A binder for this site on FliS, a flagellar secretion chaperone from Succinivibrionaceae, has to meet two kinds of chemistry at once. The target's helices present greasy isoleucines and methionines, which favor being covered, alongside arginines and a lysine, whose charges need water or a polar partner. The starting design is a 70-residue minibinder that lays two helices across this mixed surface.

Target sequence: MYGRNLRAYQKTNLEAELSVADPHRIVQMMFEGLLERLAQIKGAIERKDYAYKADRVTKALGIVNGLQSALDRSQDPELYERMYALYDYLKELINRASMDLTMEPLDEAARLIAPIKQAWDKITPEAKAEAYARQHG

Starting binder: SEKEERKENILDELAAKLQKVAKIEQAIIDALRKEGASEKAIKKVRKKFAARRNAIIRTAFKKIQEVENE

Co-folded model of the target and the binder:
């Protein structure tokens, strides 16, 4: 085996491991930002600050769309379909709170997100690197 | 804070770009199916777009890291 080929192979594996680690933190931040935006919508409704509410609703829906668009169907299509439907339901809840000027749908959205975020937060860089290695060798 | 606002803007831009890319991917897949393309051809398109999403995410992560290190 040529040394040049070995170095190229090792570099590719390192870049792939960094790629797996990078998405974990970004997704954490998206969940954190979504929960914060849900709280901000609630506060805006309480204050009757409807311009701020509209802005926060738009940005909350944007984060949900991003999370939904990042889903990967290839490994577990059944889980993909369930998560896709959950994100659709989250958007419905956010729109309902905005239209009705009520806070209960936002509380339900937060309750649905919390266990997903908790599970995501428990994934460690070592566990992610091991999962990637199993998938690609 | 100013750092938190900048990170929020980066996440908003990421989310919008992921949604745009997902819409383009679906439009291409819909067109291919209308033309009778094989599932193998469709899978190849999905793989290309998965790599494109990963690249977009990595770029956003680097931007976030730069803000955090300032």
């Amino acid at each position: 085996m040529y040394g040049r080929n070995l170095r190229a192979y090792q570099k590719t594996n390192l870049e792939a491991e960094l790629s797996v680690a990078d998405p974990h933190r970004i997704v954490q931040m998206m969940f954190e930002g979504l929960l914060e935006r849900l709280a901000q919508i609630k506060g805006a409704i309480e204050r009757k600050d409807y311009a701020y509410k509209a802005d926060r609703v738009t940005k909350a829906l944007g984060i949900v769309n991003g999370l939904q668009s990042a889903l990967d169907r290839s490994q577990d299509p059944e889980l993909y379909e369930r998560m896709y439907a959950l994100y659709d339901y989250l958007k419905e809840l956010i729109n309902r709170a905005s239209m009705d000027l009520t806070m209960e749908p936002l509380d339900e959205a937060a309750r649905l997100i919390a266990p997903i975020k908790q599970a995501w937060d428990k994934i460690t860089p070592e566990a992610k690197a091991e999962a990637y290695a199993r998938q690609h060798g | 804070s100013e750092k938190e606002e900048r990170k929020e803007n980066i996440l908003d831009e990421l989310a919008a770009k992921l949604q745009k890319v997902a819409k383009i991917e679906q439009a291409i897949i819909d067109a291919l199916r209308k033309e009778g393309a094989s599932e193998k051809a469709i899978k190849k398109v999905r793989k290309k777009f998965a790599a494109r999403r990963n690249a977009i995410i990595r770029t956003a992560f680097k931007k976030i890291q730069e803000v955090e290190n300032e």

All structures and binding effects described here are computed, not measured. Each mutant is made from the working design, the best binder so far, and compared with it.

## Mutant 1: L11Q

With L11Q, the modelled interaction gets much weaker. The binder's Leu11, on the first helix, rests against the target's Met29, whereas the mutant has no reliable placement. Glutamine is similar in size but ends in a polar amide, probably a poor neighbor for methionine.

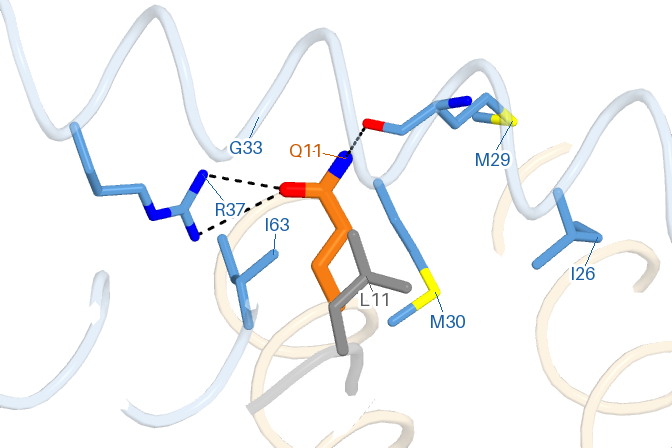
L11Q near target Ile26, Met29 and Met30, with the old side chain in gray, the new one in orange and target residues in blue. Dashes in these pictures mark polar contacts in a single prediction; only those that persist from model to model count as bonds in the text.

## Mutant 2: A15T and R53S

Together, A15T and R53S are expected to hurt badly. Binder Ala15 sits against target Ile63, while Arg53, on the binder's second helix, only grazes target Ser69. Branched threonine may crowd the space that alanine fits, but the mutant's pose is uncertain and neither edit can be singled out.

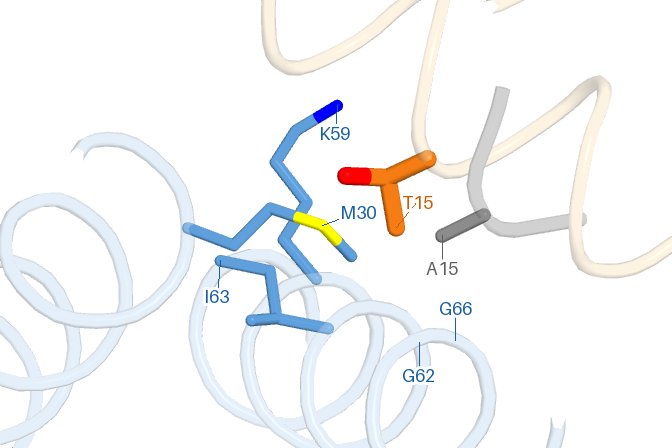
A15T beside target Gly62, Ile63 and Gly66.

## Mutant 3: E8Y and D12S

The mutant carrying E8Y and D12S is predicted to bind far more weakly. In the working design, Glu8 forms salt bridges with target Arg37 and Arg56, and binder Asp12 pairs with the same Arg37 while touching target Lys59. Both replacements are neutral, so lost charge pairing is a likely cause, though no dependable pose emerges to confirm it.

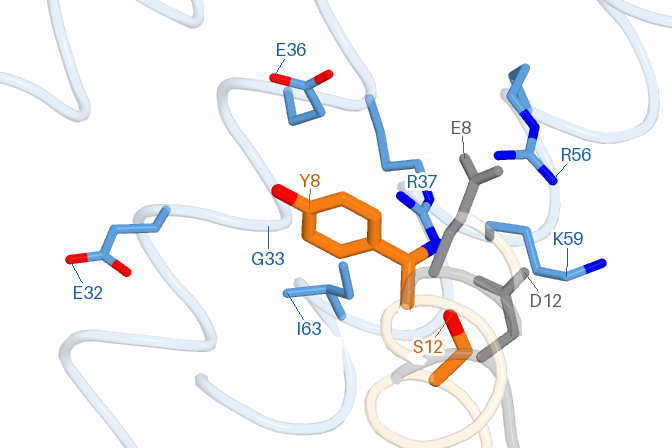
E8Y and D12S with target Arg37, Arg56 and Lys59.

## Mutant 4: Q19M and F61M

Combining Q19M with F61M weakens the modelled interaction. Binder Gln19 lies against target Asn65, and binder Phe61 against target Arg25 and Ile26. Flexible methionines replace an amide and a flat ring, but their contacts cannot be assigned with confidence, leaving the cause open.

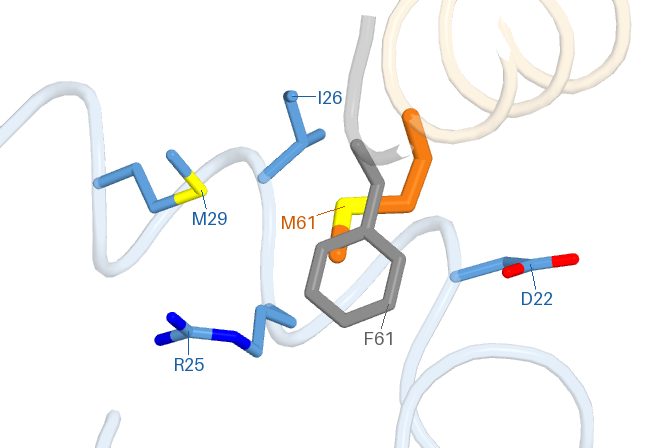
F61M near target Asp22, Arg25, Ile26 and Met29.

## Mutant 5: D12W and A22T

D12W with A22T gives much weaker predicted binding. Tryptophan removes the charge that binder Asp12 offers target Arg37, and threonine adds bulk where binder Ala22 meets target Ser69. Either could be disruptive, and the mutant settles into no clear arrangement.

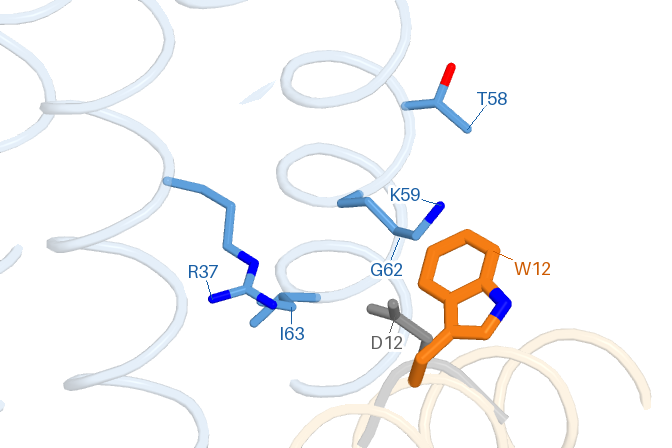
D12W among target Arg37, Lys59 and Ile63.

## Mutant 6: R53K

With R53K, the modelled interaction gets stronger. Where arginine only brushes target Ser69, the binder's Lys53 packs against it and hydrogen bonds to its backbone. The charge is unchanged, so the gain plausibly comes from fit, with lysine's compact tip better placed to reach a backbone oxygen. Binder Arg46 also gains contact with target Arg73. This mutant becomes the working design.

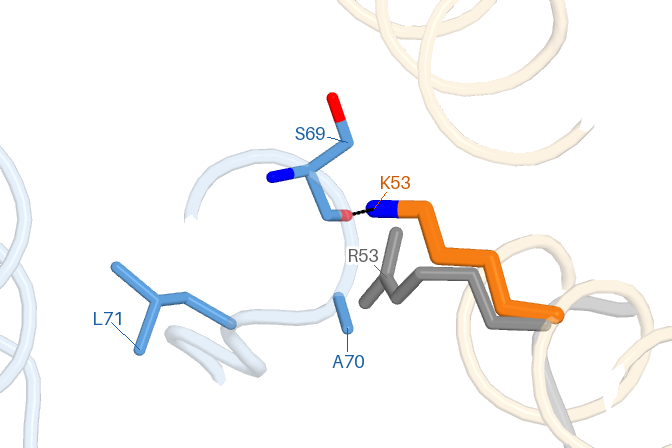
R53K beside target Ser69, Ala70 and Leu71, with the old binder superimposed on the new pose.

## Mutant 7: E8L and R46K

Pairing E8L with R46K is expected to hurt considerably. Leucine cannot reproduce the salt bridges from binder Glu8 to target Arg37 and Arg56, while lysine keeps a positive charge at the binder position facing target Arg73. The missing acid is the more obvious suspect, but the edits come together and the new pose is unreliable.

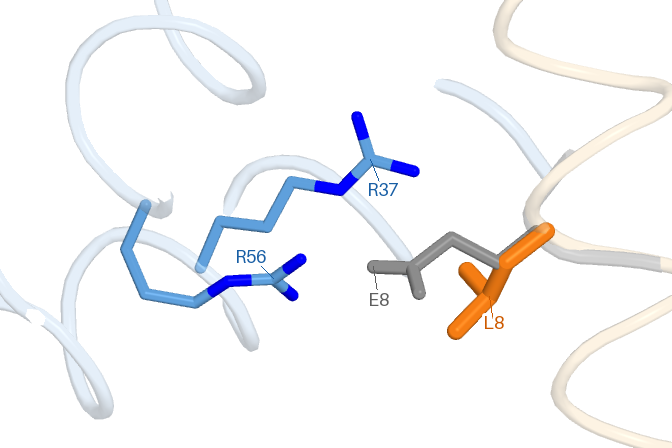
E8L near target Arg37 and Arg56, with the mutant superimposed on the earlier design's pose.

## Mutant 8: D12S

On its own, D12S makes the modelled interaction far weaker. Serine is short and uncharged, unable to replace the salt bridge between binder Asp12 and target Arg37, and no convincing complex results. Polarity alone appears insufficient here. Losing this acid could also account for mutants 3 and 5, although that does not clear their other edits.

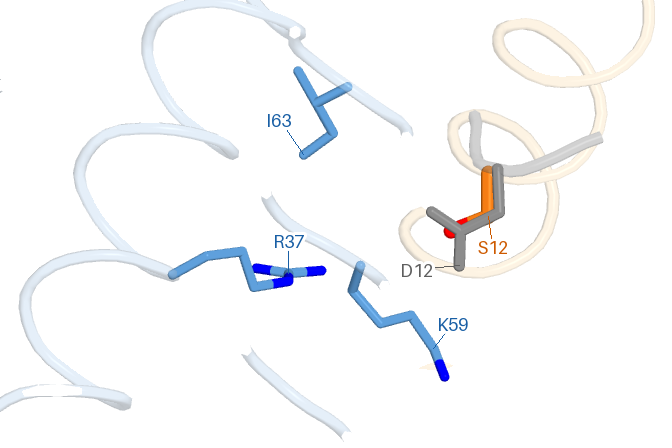
D12S with target Arg37, Lys59 and Ile63.

## Mutant 9: A15H

The A15H mutant is predicted to bind much more weakly. Binder Ala15 meets target Ile63 with just a methyl group, and the histidine version cannot be placed with any certainty. As with threonine earlier, a larger, more polar side chain may not fit where the helices come close.

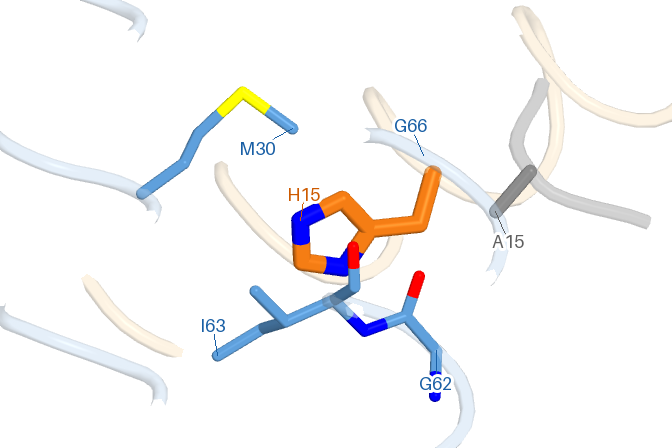
A15H next to target Met30, Gly62, Ile63 and Gly66.

## Mutant 10: F61M

F61M alone leaves predicted binding about the same. Like the binder's Phe61, methionine touches target Ile26, and it also reaches target Ala21, so a ring seems dispensable. This casts suspicion on Q19M, or the combination, in mutant 4, though that design lacks R53K. The working design keeps phenylalanine.

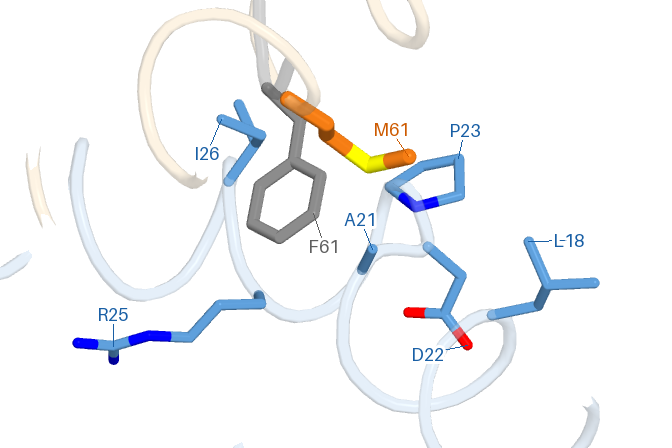
F61M near target Ala21, Arg25 and Ile26.

## Mutant 11: Q19L and I57K

With Q19L and I57K, the binder is predicted to bind far more tightly. Both positions keep their partners: binder Leu19 lies against target Asn65, and binder Lys57 against target Pro23 and Ile26, presumably using the hydrocarbon part of its side chain.

The new contacts appear elsewhere, as binder Leu14 meets target Ile26 and Met30, and binder Ala60 meets that same isoleucine. The helices may be settling more snugly onto the nonpolar patch, though which edit brings this about is unknown. Both join R53K in the working design.

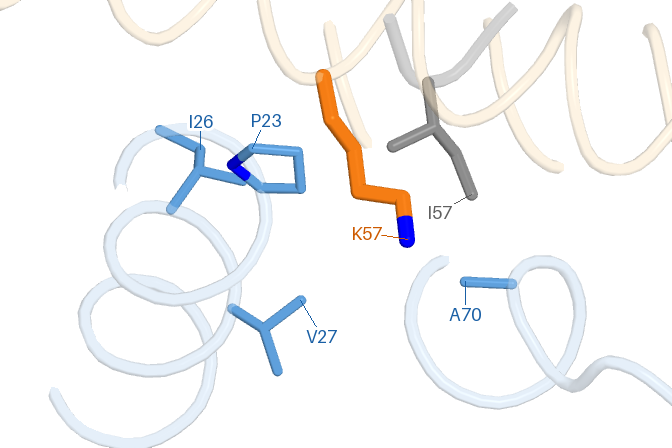
I57K with target Pro23, Ile26, Val27 and Ala70.

## Mutant 12: E8T and L18F

E8T plus L18F sharply weakens the modelled interaction. Threonine gives up the binder's charge pairing from position 8 to target Arg37 and Arg56. Binder Leu18 covers target Gly66, where the absent side chain may leave room for leucine but not a rigid ring. Without a trustworthy pose, both explanations remain possible.

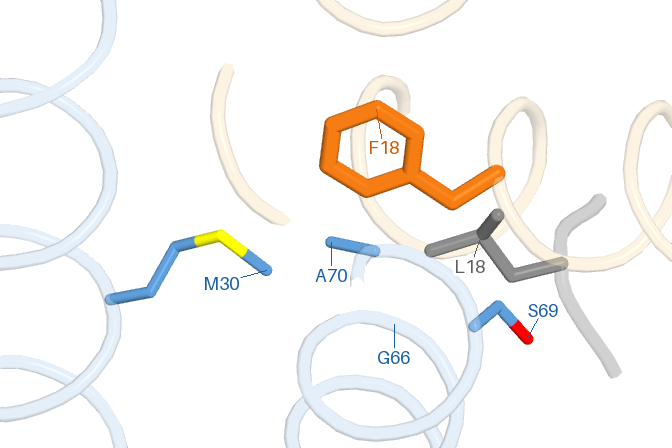
L18F near target Met30, Gly66, Ser69 and Ala70.

## Mutant 13: F61H

F61H is expected to make little difference. Histidine preserves the contacts of binder Phe61 with target Asp22, Arg25 and Ile26, adds target Ala21, and hydrogen bonds to the aspartate's backbone. That bond may merely repay the cost of taking a polar ring out of water. Phenylalanine stays.

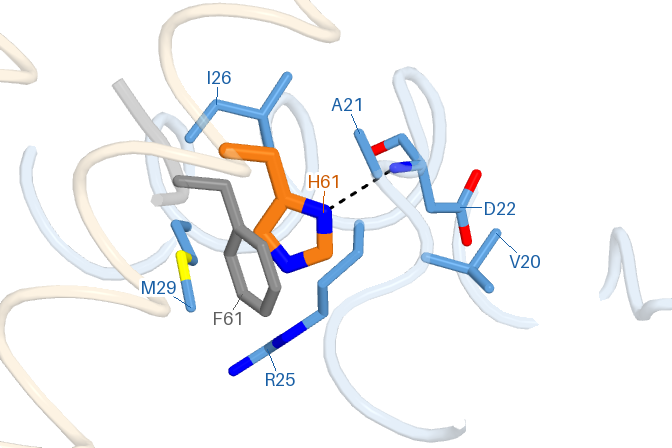
F61H among target Ala21, Asp22, Arg25 and Ile26.

## Mutant 14: R46Y and N54E

Together, R46Y and N54E are expected to help. Binder Arg46 holds a positive charge near target Arg73, whereas neutral tyrosine lies against both Arg73 and Ser74 in that target loop. Binder Glu54 packs against target Pro23, which asparagine hardly reaches. Reduced repulsion and fuller packing could each contribute, and both edits are carried forward.

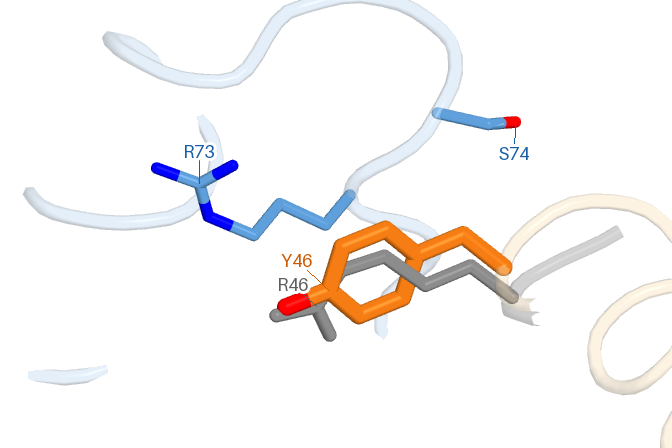
R46Y beside target Arg73 and Ser74.

## Mutant 15: R58E and F61R

The modelled interaction gets weaker with R58E and F61R. Binder position 58 trades target Pro23 for Val20 and hydrogen bonds to the target backbone at Ala21 and Asp22. Binder Arg61 bonds to the backbone of target Ser19 but abandons phenylalanine's contacts with target Asp22, Arg25 and Ile26. Binder Glu54 also loses target Pro23. The new hydrogen bonds apparently fail to make up for the lost packing.

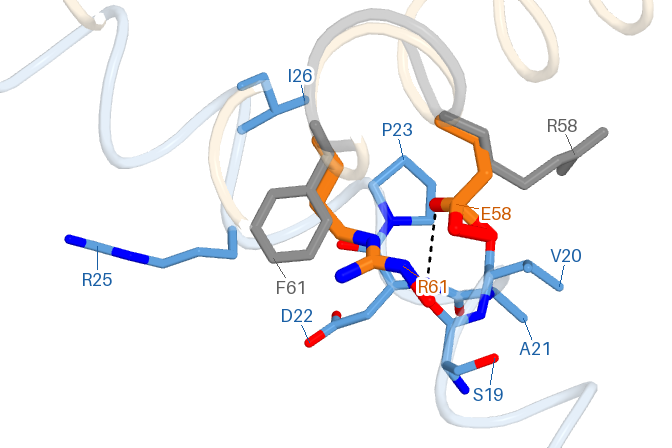
R58E and F61R with target Ser19, Val20, Ala21, Asp22, Pro23 and Ile26.

## Mutant 16: Y46K

Y46K is expected to hurt. The packing of binder Tyr46 against target Arg73 and Ser74 disappears, and lysine again puts a positive charge near that arginine. This single edit supports a preference for tyrosine here, without separating the effect of shape from that of charge. The working design is unchanged.

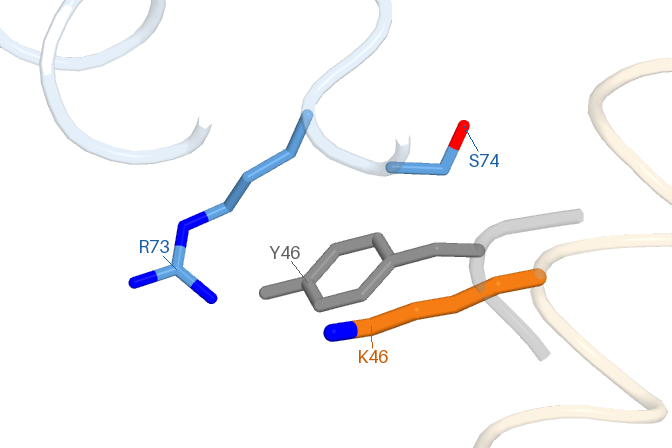
Y46K beside target Arg73 and Ser74.

## What the predictions favor

The best design is mutant 14, which carries Q19L, R46Y, R53K, N54E and I57K. It has a confidently modelled interface and is predicted to bind far more tightly than the start.

Final binder: SEKEERKENILDELAAKLLKVAKIEQAIIDALRKEGASEKAIKKVYKKFAARKEAIKRTAFKKIQEVENE

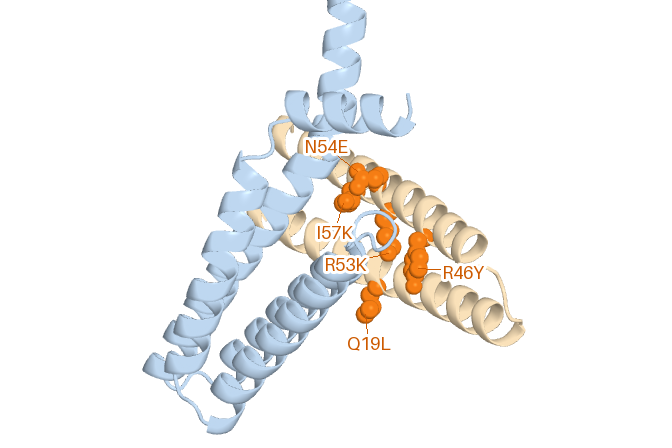
The final complex, with the target in pale blue, the binder in pale orange and side chains that differ from the start as orange spheres.

On the binder's first helix, the predictions favor acids at positions 8 and 12, facing the target's Arg37 and Arg56 patch. The case is clearest for Asp12, since Glu8 is only edited alongside other positions. They also favor nonpolar Leu11 against target Ile26 and Met29, and small Ala15 against target Ile63. Binder Leu14 and Leu18 extend this nonpolar face.

On the second helix, they favor Lys53 reaching the backbone of target Ser69, and neutral Tyr46 along the target loop at Arg73. Binder Lys57 is supported only together with Leu19, and Glu54 only together with Tyr46. Binder position 61 accepts phenylalanine, methionine or histidine, all of which stay in touch with target Ile26.

The changes to avoid, by these predictions, are neutralizing the binder's acids at 8 and 12, making position 11 polar, enlarging position 15, placing positive charge at 46, and trading packing around target Pro23 and Ile26 for backbone hydrogen bonds.